Side-chain replacements in a minibinder against a Myxococcota macro domain

The surface covered by the binder lay along the target's N-terminal segment and first strand, together with neighbouring strands and loops, and mixed nonpolar side chains with charged ones. The target was a macro domain-containing protein from Myxococcota, and the binder was a 66-residue helical miniprotein. All structures and outcomes were computed, and none was confirmed by experiment.

Target sequence: MPTLFTKGDLFNEPGISAFAHGCDCAGGMSAGVAAAFKKRWPRMFEEYAVRCQDGRFKLGDVFVWNEGKETVFNLAIQEHWKKKAKYPALVTALEKMLPLAEAAGIETIGLPRIGAGLGGLDFPRVKRILTDVAAGSRVALVVFDQYIRKAPPAAT

Starting binder: RRSIANLSDRDVRRYLKVFRLALRLAKRGDDFGHYEREFRKHLGFNPEQFREFRRVMKRKIRELER

In silico complex, binder last:
């Protein structure tokens, strides 16, 4: 499927109930977009933190969380929140994620700007990676800029 | 021959879902021309084949809105 890149609120797009984001392996889901995932799924964070503490979440791993009608793919792309994310870990995690999503009947996955910003990856390169990995999958990736909670439109 | 006629009904439904999403995002200020280029590249369609694909997608969207 093609990958779409847009601006908007990842958590407020009609028809998107599956999400993915980049995580460190040290339990540091506390800043930027990661804090929004922790706030939305606090039980997911608790399990993520246990996996990190136990050494069960390493670069290239995927931790899948299901809650109600929502699915979250936690992608291990960063060893520690003080270190840069790694392109090989991102590719490996995406290649694990897509078959899992297909098996679950998931057709779209919403993502933030994974690995960019604090992760230190070049976003143009991340865009190419996402597009190339998803091209052979029946899953469509939709990448959102996490810039603002949506306000009501001025013209109603 | 590669065209929308050679896509399975399941693939057409998947492409329709993503195409509808792309249209909705474009109405909110994104460049739909960029999404069309991504679709064309992904499908491997020439301009004529892609015009046929787009026509069918828009027709199916109108059918869903009734």
């Amino acid at each position: 499927m093609p990958t779409l890149f847009t601006k908007g609120d990842l958590f407020n797009e009609p028809g998107i109930s599956a999400f993915a984001h980049g995580c460190d392996c040290a339990g540091g889901m506390s800043a930027g977009v990661a804090a929004a995932f922790k706030k939305r799924w606090p039980r997911m964070f608790e399990e993520y933190a246990v996996r990190c503490q136990d050494g069960r979440f390493k670069l290239g791993d995927v931790f899948v969380w299901n809650e109600g009608k929502e699915t979250v793919f936690n992608l291990a792309i960063q060893e520690h929140w003080k270190k840069k994310a790694k392109y090989p870990a991102l590719v490996t995690a995406l290649e694990k994620m897509l078959p899992l999503a297909e098996a679950a009947g998931i057709e779209t996955i919403g993502l933030p700007r994974i690995g960019a910003g604090l992760g230190g990856l070049d976003f143009p390169r991340v865009k190419r990676i996402l597009t190339d990995v998803a091209a052979g999958s029946r899953v469509a990736l939709v990448v959102f800029d996490q810039y603002i909670r949506k306000a009501p439109p001025a013209a109603t | 021959r590669r065209s929308i006629a050679n896509l399975s009904d399941r693939d057409v439904r998947r492409y329709l879902k993503v195409f509808r999403l792309a249209l909705r995002l474009a109405k909110r200020g994104d460049d739909f021309g960029h999404y069309e280029r991504e679709f064309r590249k992904h499908l491997g369609f020439n301009p004529e084949q892609f015009r046929e694909f787009r026509r069918v997608m828009k027709r199916k969207i109108r059918e869903l809105e009734r």

The binder's first helix initially ran from target M1 and R138, past L4, to E13. A loop met target T6, and the second helix lay over target M1, P2 and L4. Each trial made replacements in the reference, meaning the best design up to that point.

1. Four replacements were made together: R to I at position 14, Y to M at 35, E to H at 38 and H to Y at 42. R14 had rested on target M1 and R138, while Y35 lay against L4 and hydrogen-bonded to the F5 backbone. E38 had grazed the target, and H42 touched its M1, P2 and A135. The set was predicted to disfavor complex formation strongly and was discarded. No reliable bound arrangement emerged, so the loss could not be traced to one position.

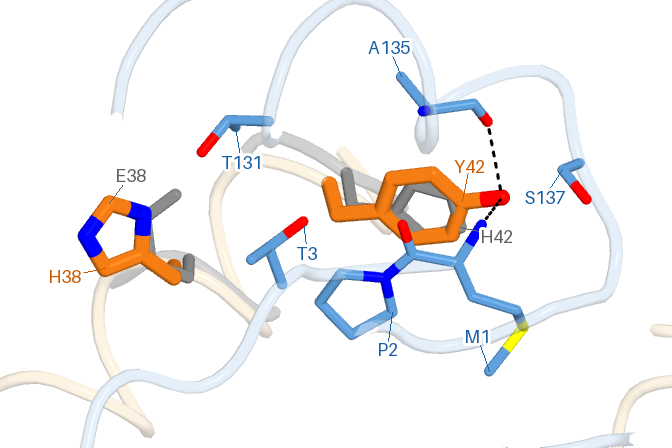
H to Y at 42 and E to H at 38 near target M1, P2, T131 and A135, with old side chains gray, new ones orange and target residues blue. Each close-up shows one of several predicted models, with close polar atoms joined by dashes; a bond that most other predictions lack is treated as absent in the text.

2. H to D at position 42 was tested alone, replacing the ring that touched target M1, P2 and A135. In this variant the binder's predicted hold was stronger, and it became the reference. D42 gave up A135, stayed against M1 and P2, and hydrogen-bonded to the M1 backbone. A short carboxylate is a good acceptor for backbone NH groups, which probably suited this exposed chain end.

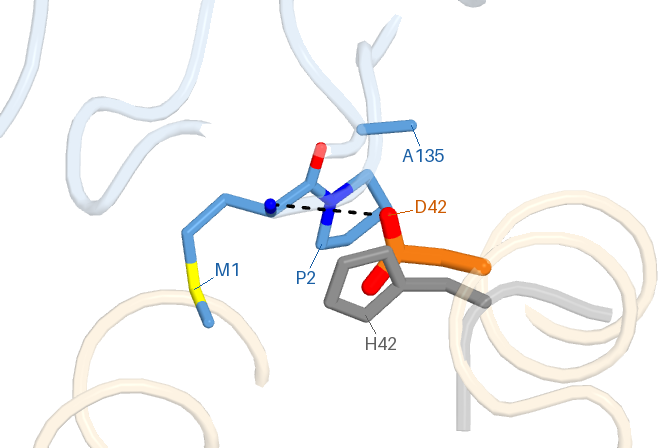
H to D at position 42, with target M1, P2 and A135.

3. L to Y at position 21 replaced a first-helix residue that lay against target L4. The variant was predicted to be a worse binder than the reference and was dropped. Y21 kept L4, reached target V142 and E13, and hydrogen-bonded to E13. These additions did not explain the loss, although the rigid ring may have fitted less comfortably than leucine.

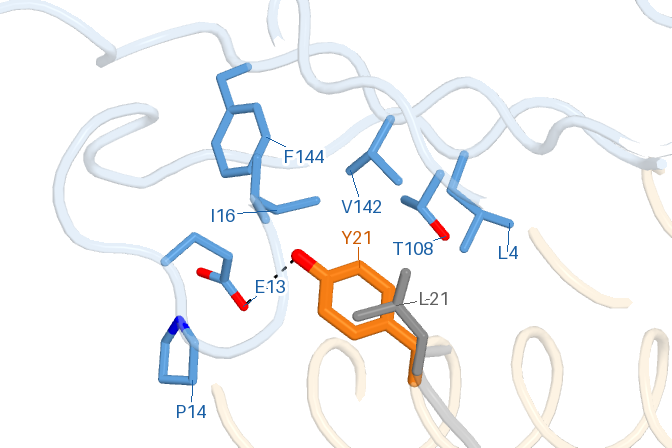
L to Y at position 21, with target L4, E13, I16 and V142.

4. This trial combined D to P at position 9, L to K at 25, D to E at 30 and E to A at 38. D9 had no lasting target contact, and E38 only brushed the surface. L25 had touched target L4 and T6, and D30 lay against T6 and hydrogen-bonded to it. With all four present, the hold was expected to tighten, and the variant became the reference.

K25 stayed on target T6 while adding a hydrogen bond to the K7 backbone and a salt bridge with E13. E30 kept the T6 bond, P9 made no steady contact, and A38 remained marginal. Elsewhere, binder H34 bonded to the target F5 backbone, Y35 bonded to T6, and L21 reached V142. Lysine, with its nonpolar stem and charged tip, plausibly suited its site, but its contribution was not isolated.

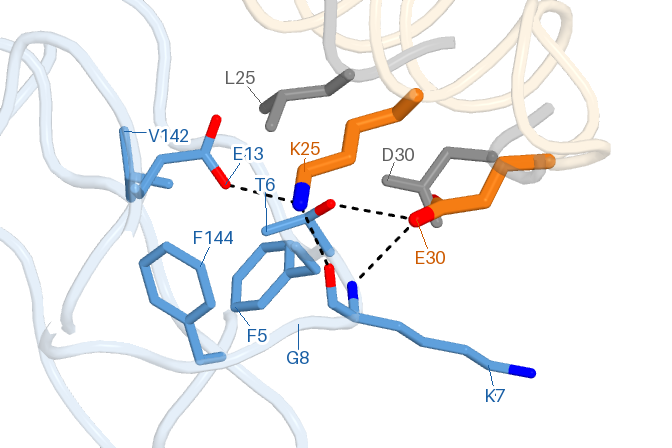
L to K at 25 and D to E at 30, with target T6, K7 and E13.

5. K to L at position 17 replaced a lysine that now only skimmed target G15, E107 and T108. The calculation estimated that binding diminished, so lysine stayed. L17 settled against E107, placing a hydrocarbon beside an acid. The loss of a favorable nearby positive charge may have outweighed the closer contact.

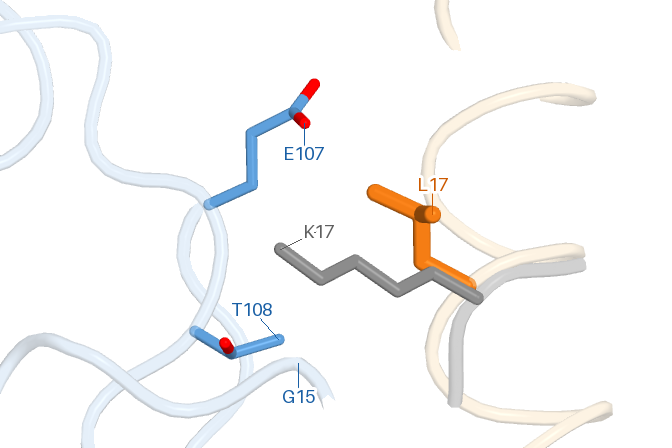
K to L at position 17, with target G15, E107 and T108.

6. The replacements were V to A at position 18, R to K at 24, E to N at 30 and D to V at 42. V18 had lightly touched the target's nonpolar patch around L4. R24 had paired with target E13 and bonded to the P14 backbone, E30 bonded to T6, and D42 to the M1 backbone. Together they likely disfavored complex formation severely, according to the prediction, and were rejected. No dependable complex was obtained. Valine's side chain cannot make aspartate's hydrogen bond, but any of the four could have contributed.

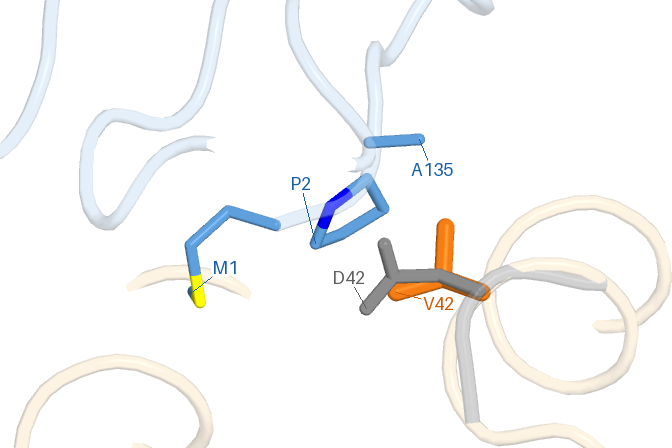
D to V at position 42, overlaid on the reference pose with target M1, P2 and A135.

7. V to I at position 18 enlarged a residue in slight contact with target M1, P2, L4, T108 and A140. The modelled hold was essentially unchanged, and valine was kept. I18 sat more fully against M1, P2 and A140, so the patch apparently accepted an extra methyl group without rewarding it.

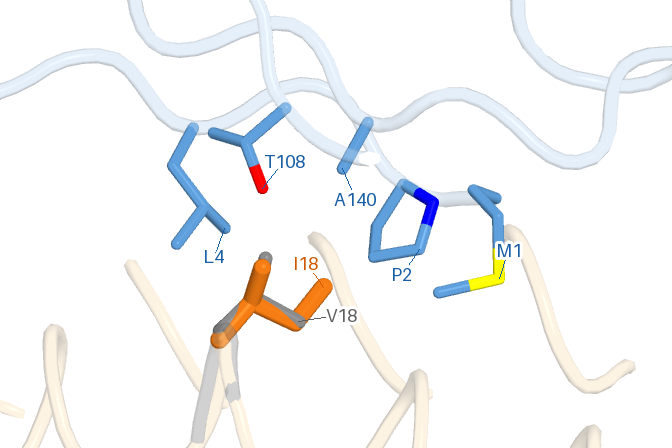
V to I at position 18, with target M1, P2, L4 and A140.

8. E to D at position 30 restored the original loop residue in place of a glutamate bonded to target T6. The variant was computed to bind about as well as the reference, which stayed in place. D30 made the same bond. Either acid evidently served, suggesting that the gain in trial 4 came from the other replacements.

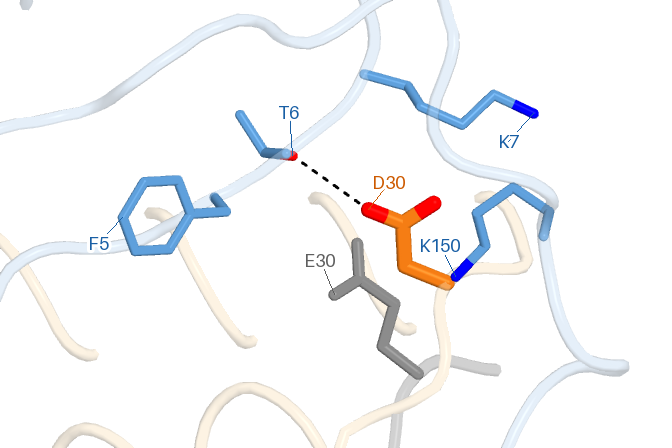
E to D at position 30, with target F5, T6 and K7.

9. This trial joined R to P at position 13, L to Y at 21, Y to E at 35 and K to A at 41. R13 and K41 had grazed target E107 and T131, respectively. L21 had rested on target E13 and V142, and Y35 on L4 and T6, with a hydrogen bond to T6. The hold was expected to loosen greatly, and the set was abandoned. No credible pose was found. Proline could have disrupted the first helix, glutamate put charge beside target L4, and Y21 had already fared poorly alone.

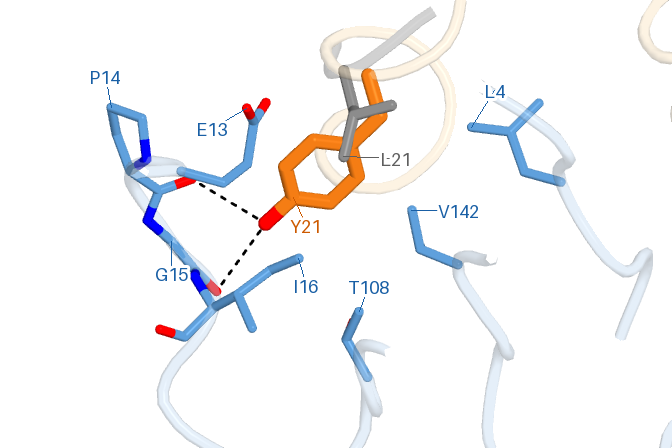
L to Y at position 21, with target L4, E13 and V142.

10. Y to F at position 35 removed the hydroxyl from a residue that covered target L4 and T6 and hydrogen-bonded to T6. The calculation estimated that this boosted binding, and the variant became the reference. F35 lost the bond but kept both packing contacts, while binder V18 regained target L4 and E30 closed against T6. The ring was probably the useful part, and the hydroxyl may have cost more to bury than its bond returned.

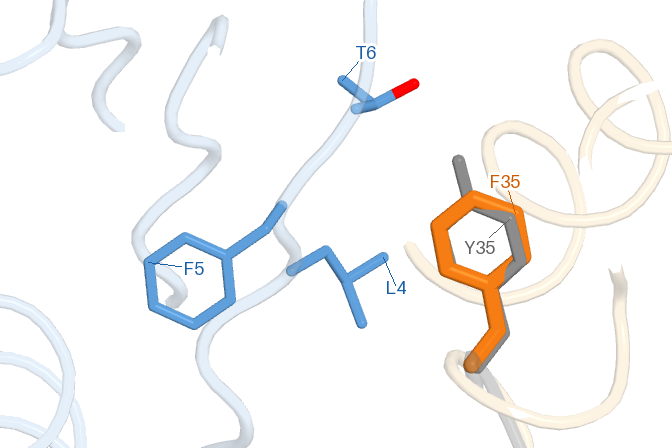
Y to F at position 35, with target L4, F5 and T6.

11. K to V at position 58 altered a third-helix residue with no persistent target contact. It was predicted to leave complex formation about the same and was not retained. V58 likewise stayed clear of the target.

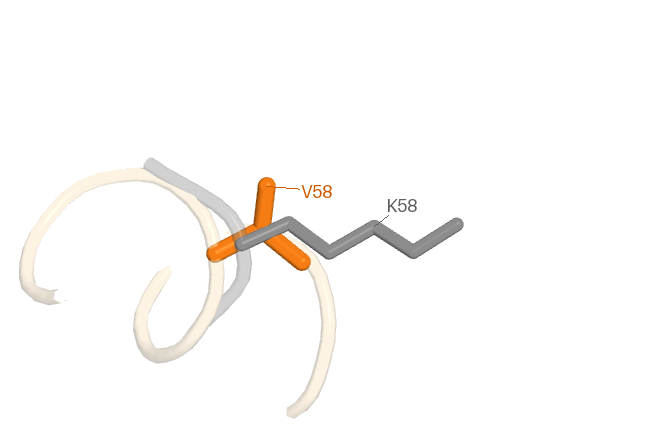
K to V at position 58, with no target residue near enough to draw.

12. The replacements were R to Q at position 24, E to P at 30, F to E at 35 and F to A at 39. R24 had engaged target E13 and P14, and E30 had bonded to T6 and the K7 backbone. F35 had covered target L4 and T6, and F39 lay on P2. The predicted hold was far weaker, so the reference stood. The variant had no trustworthy bound structure. Removing two aromatic rings along with polar anchors probably stripped away too much, though their separate effects were unknown.

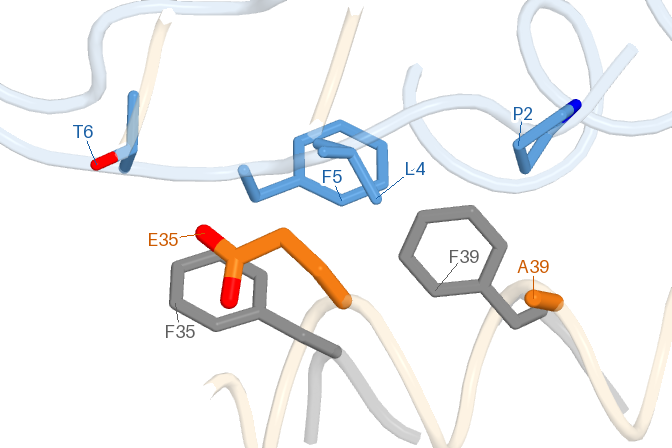
F to E at 35 and F to A at 39, overlaid on the reference pose with target P2, L4 and T6.

13. P to K at position 47 changed a third-helix residue that made no regular contact with the target. The variant was predicted to be about as good a binder as the reference, and proline remained. K47 found no steady partner either, consistent with a position outside the interface.

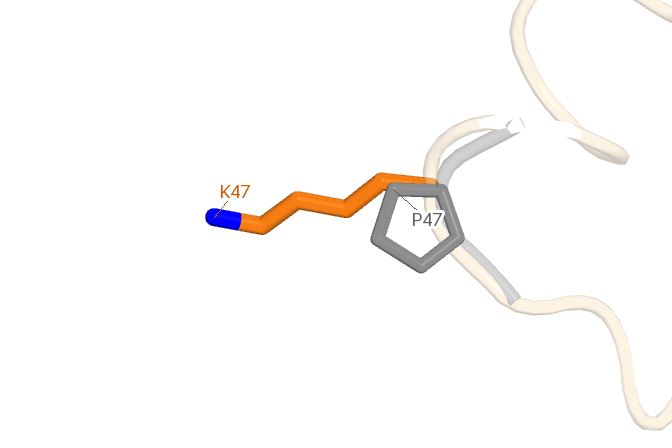
P to K at position 47, with no target residue close enough to show.

14. This trial combined L to M at position 21, K to L at 25, E to D at 30 and F to L at 39. L21 had touched target E13 and V142, K25 engaged T6, K7 and E13, E30 engaged T6 and K7, and F39 lay on P2. The hold was expected to loosen sharply, and the variant was set aside.

M21 met target I16 and V142, and L39 still touched P2. L25 and D30 kept only T6, losing both bonds to the K7 backbone. Binder R28 picked up a salt bridge with target E13, but Y15 lost P2 and V18 lost A140. The result was consistent with a role for K25, although weaker nonpolar packing could also have accounted for it.

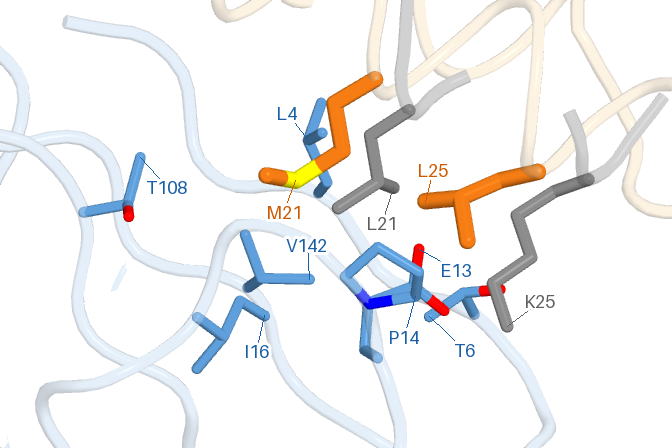
L to M at 21 and K to L at 25, with target T6, E13, I16 and V142.

15. R to E at position 10 reversed the charge of a residue with no stable target contact. Estimated binding scarcely changed, and arginine was kept. E10 also lacked a partner. R10 had approached target R138 in some earlier structures, but that possible repulsion seemed unimportant.

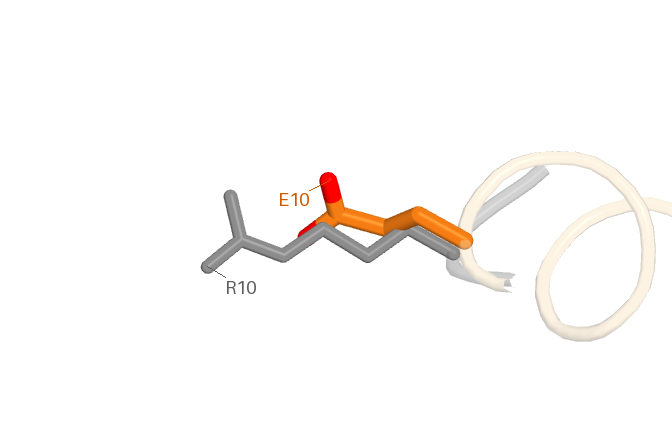
R to E at position 10, with no target residue within drawing range.

16. R to N at position 13 replaced an arginine that did not consistently touch the target. It was predicted to leave complex formation largely unaffected and was not adopted. N13 made no lasting contact, suggesting that charge here contributed little.

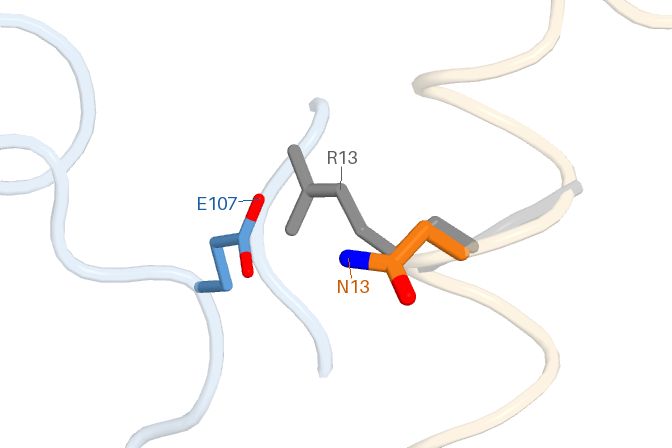
R to N at position 13, with target E107.

The best design was that of trial 10, which carried P9, K25, E30, F35, A38 and D42. It was predicted to bind far better than the starting design, with a confidently modelled interface.

Final binder: RRSIANLSPRDVRRYLKVFRLALRKAKRGEDFGHFERAFRKDLGFNPEQFREFRRVMKRKIRELER

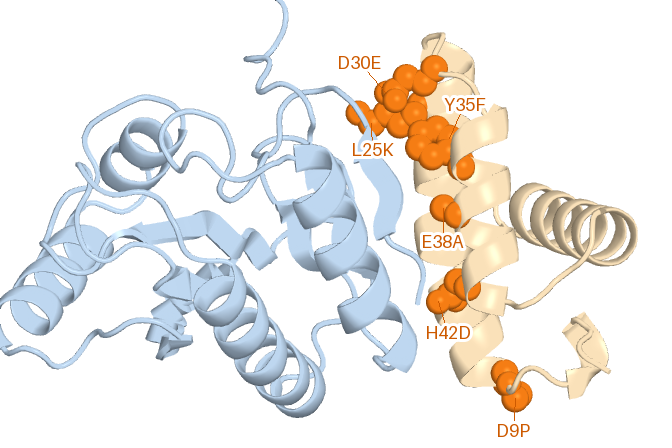
The final complex, with the target pale blue, the binder pale orange and side chains differing from the start as orange spheres.

The predictions favored nonpolar cover over the target's N-terminal segment and adjacent strands. Binder Y15 and F39 lay on target P2, V18 on L4 and A140, L21 on V142, and F35 on L4 and T6. Phenylalanine was preferred to tyrosine at 35 and leucine to tyrosine at 21, while valine or isoleucine served at 18.

Around this patch, the predictions favored polar anchors: aspartate at 42 for the target M1 backbone, an acid at 30 for T6, and arginine at 24 and lysine at 25 for E13 and nearby backbone. Binder R14 paired with target E107. Support for positions 14, 24, 25 and 39 came only from contacts and combined replacements. The results argued against leucine at 17, beside target E107, and against changing several anchoring residues at once, whereas the replacements tried alone at 10, 13, 47 and 58 made little predicted difference.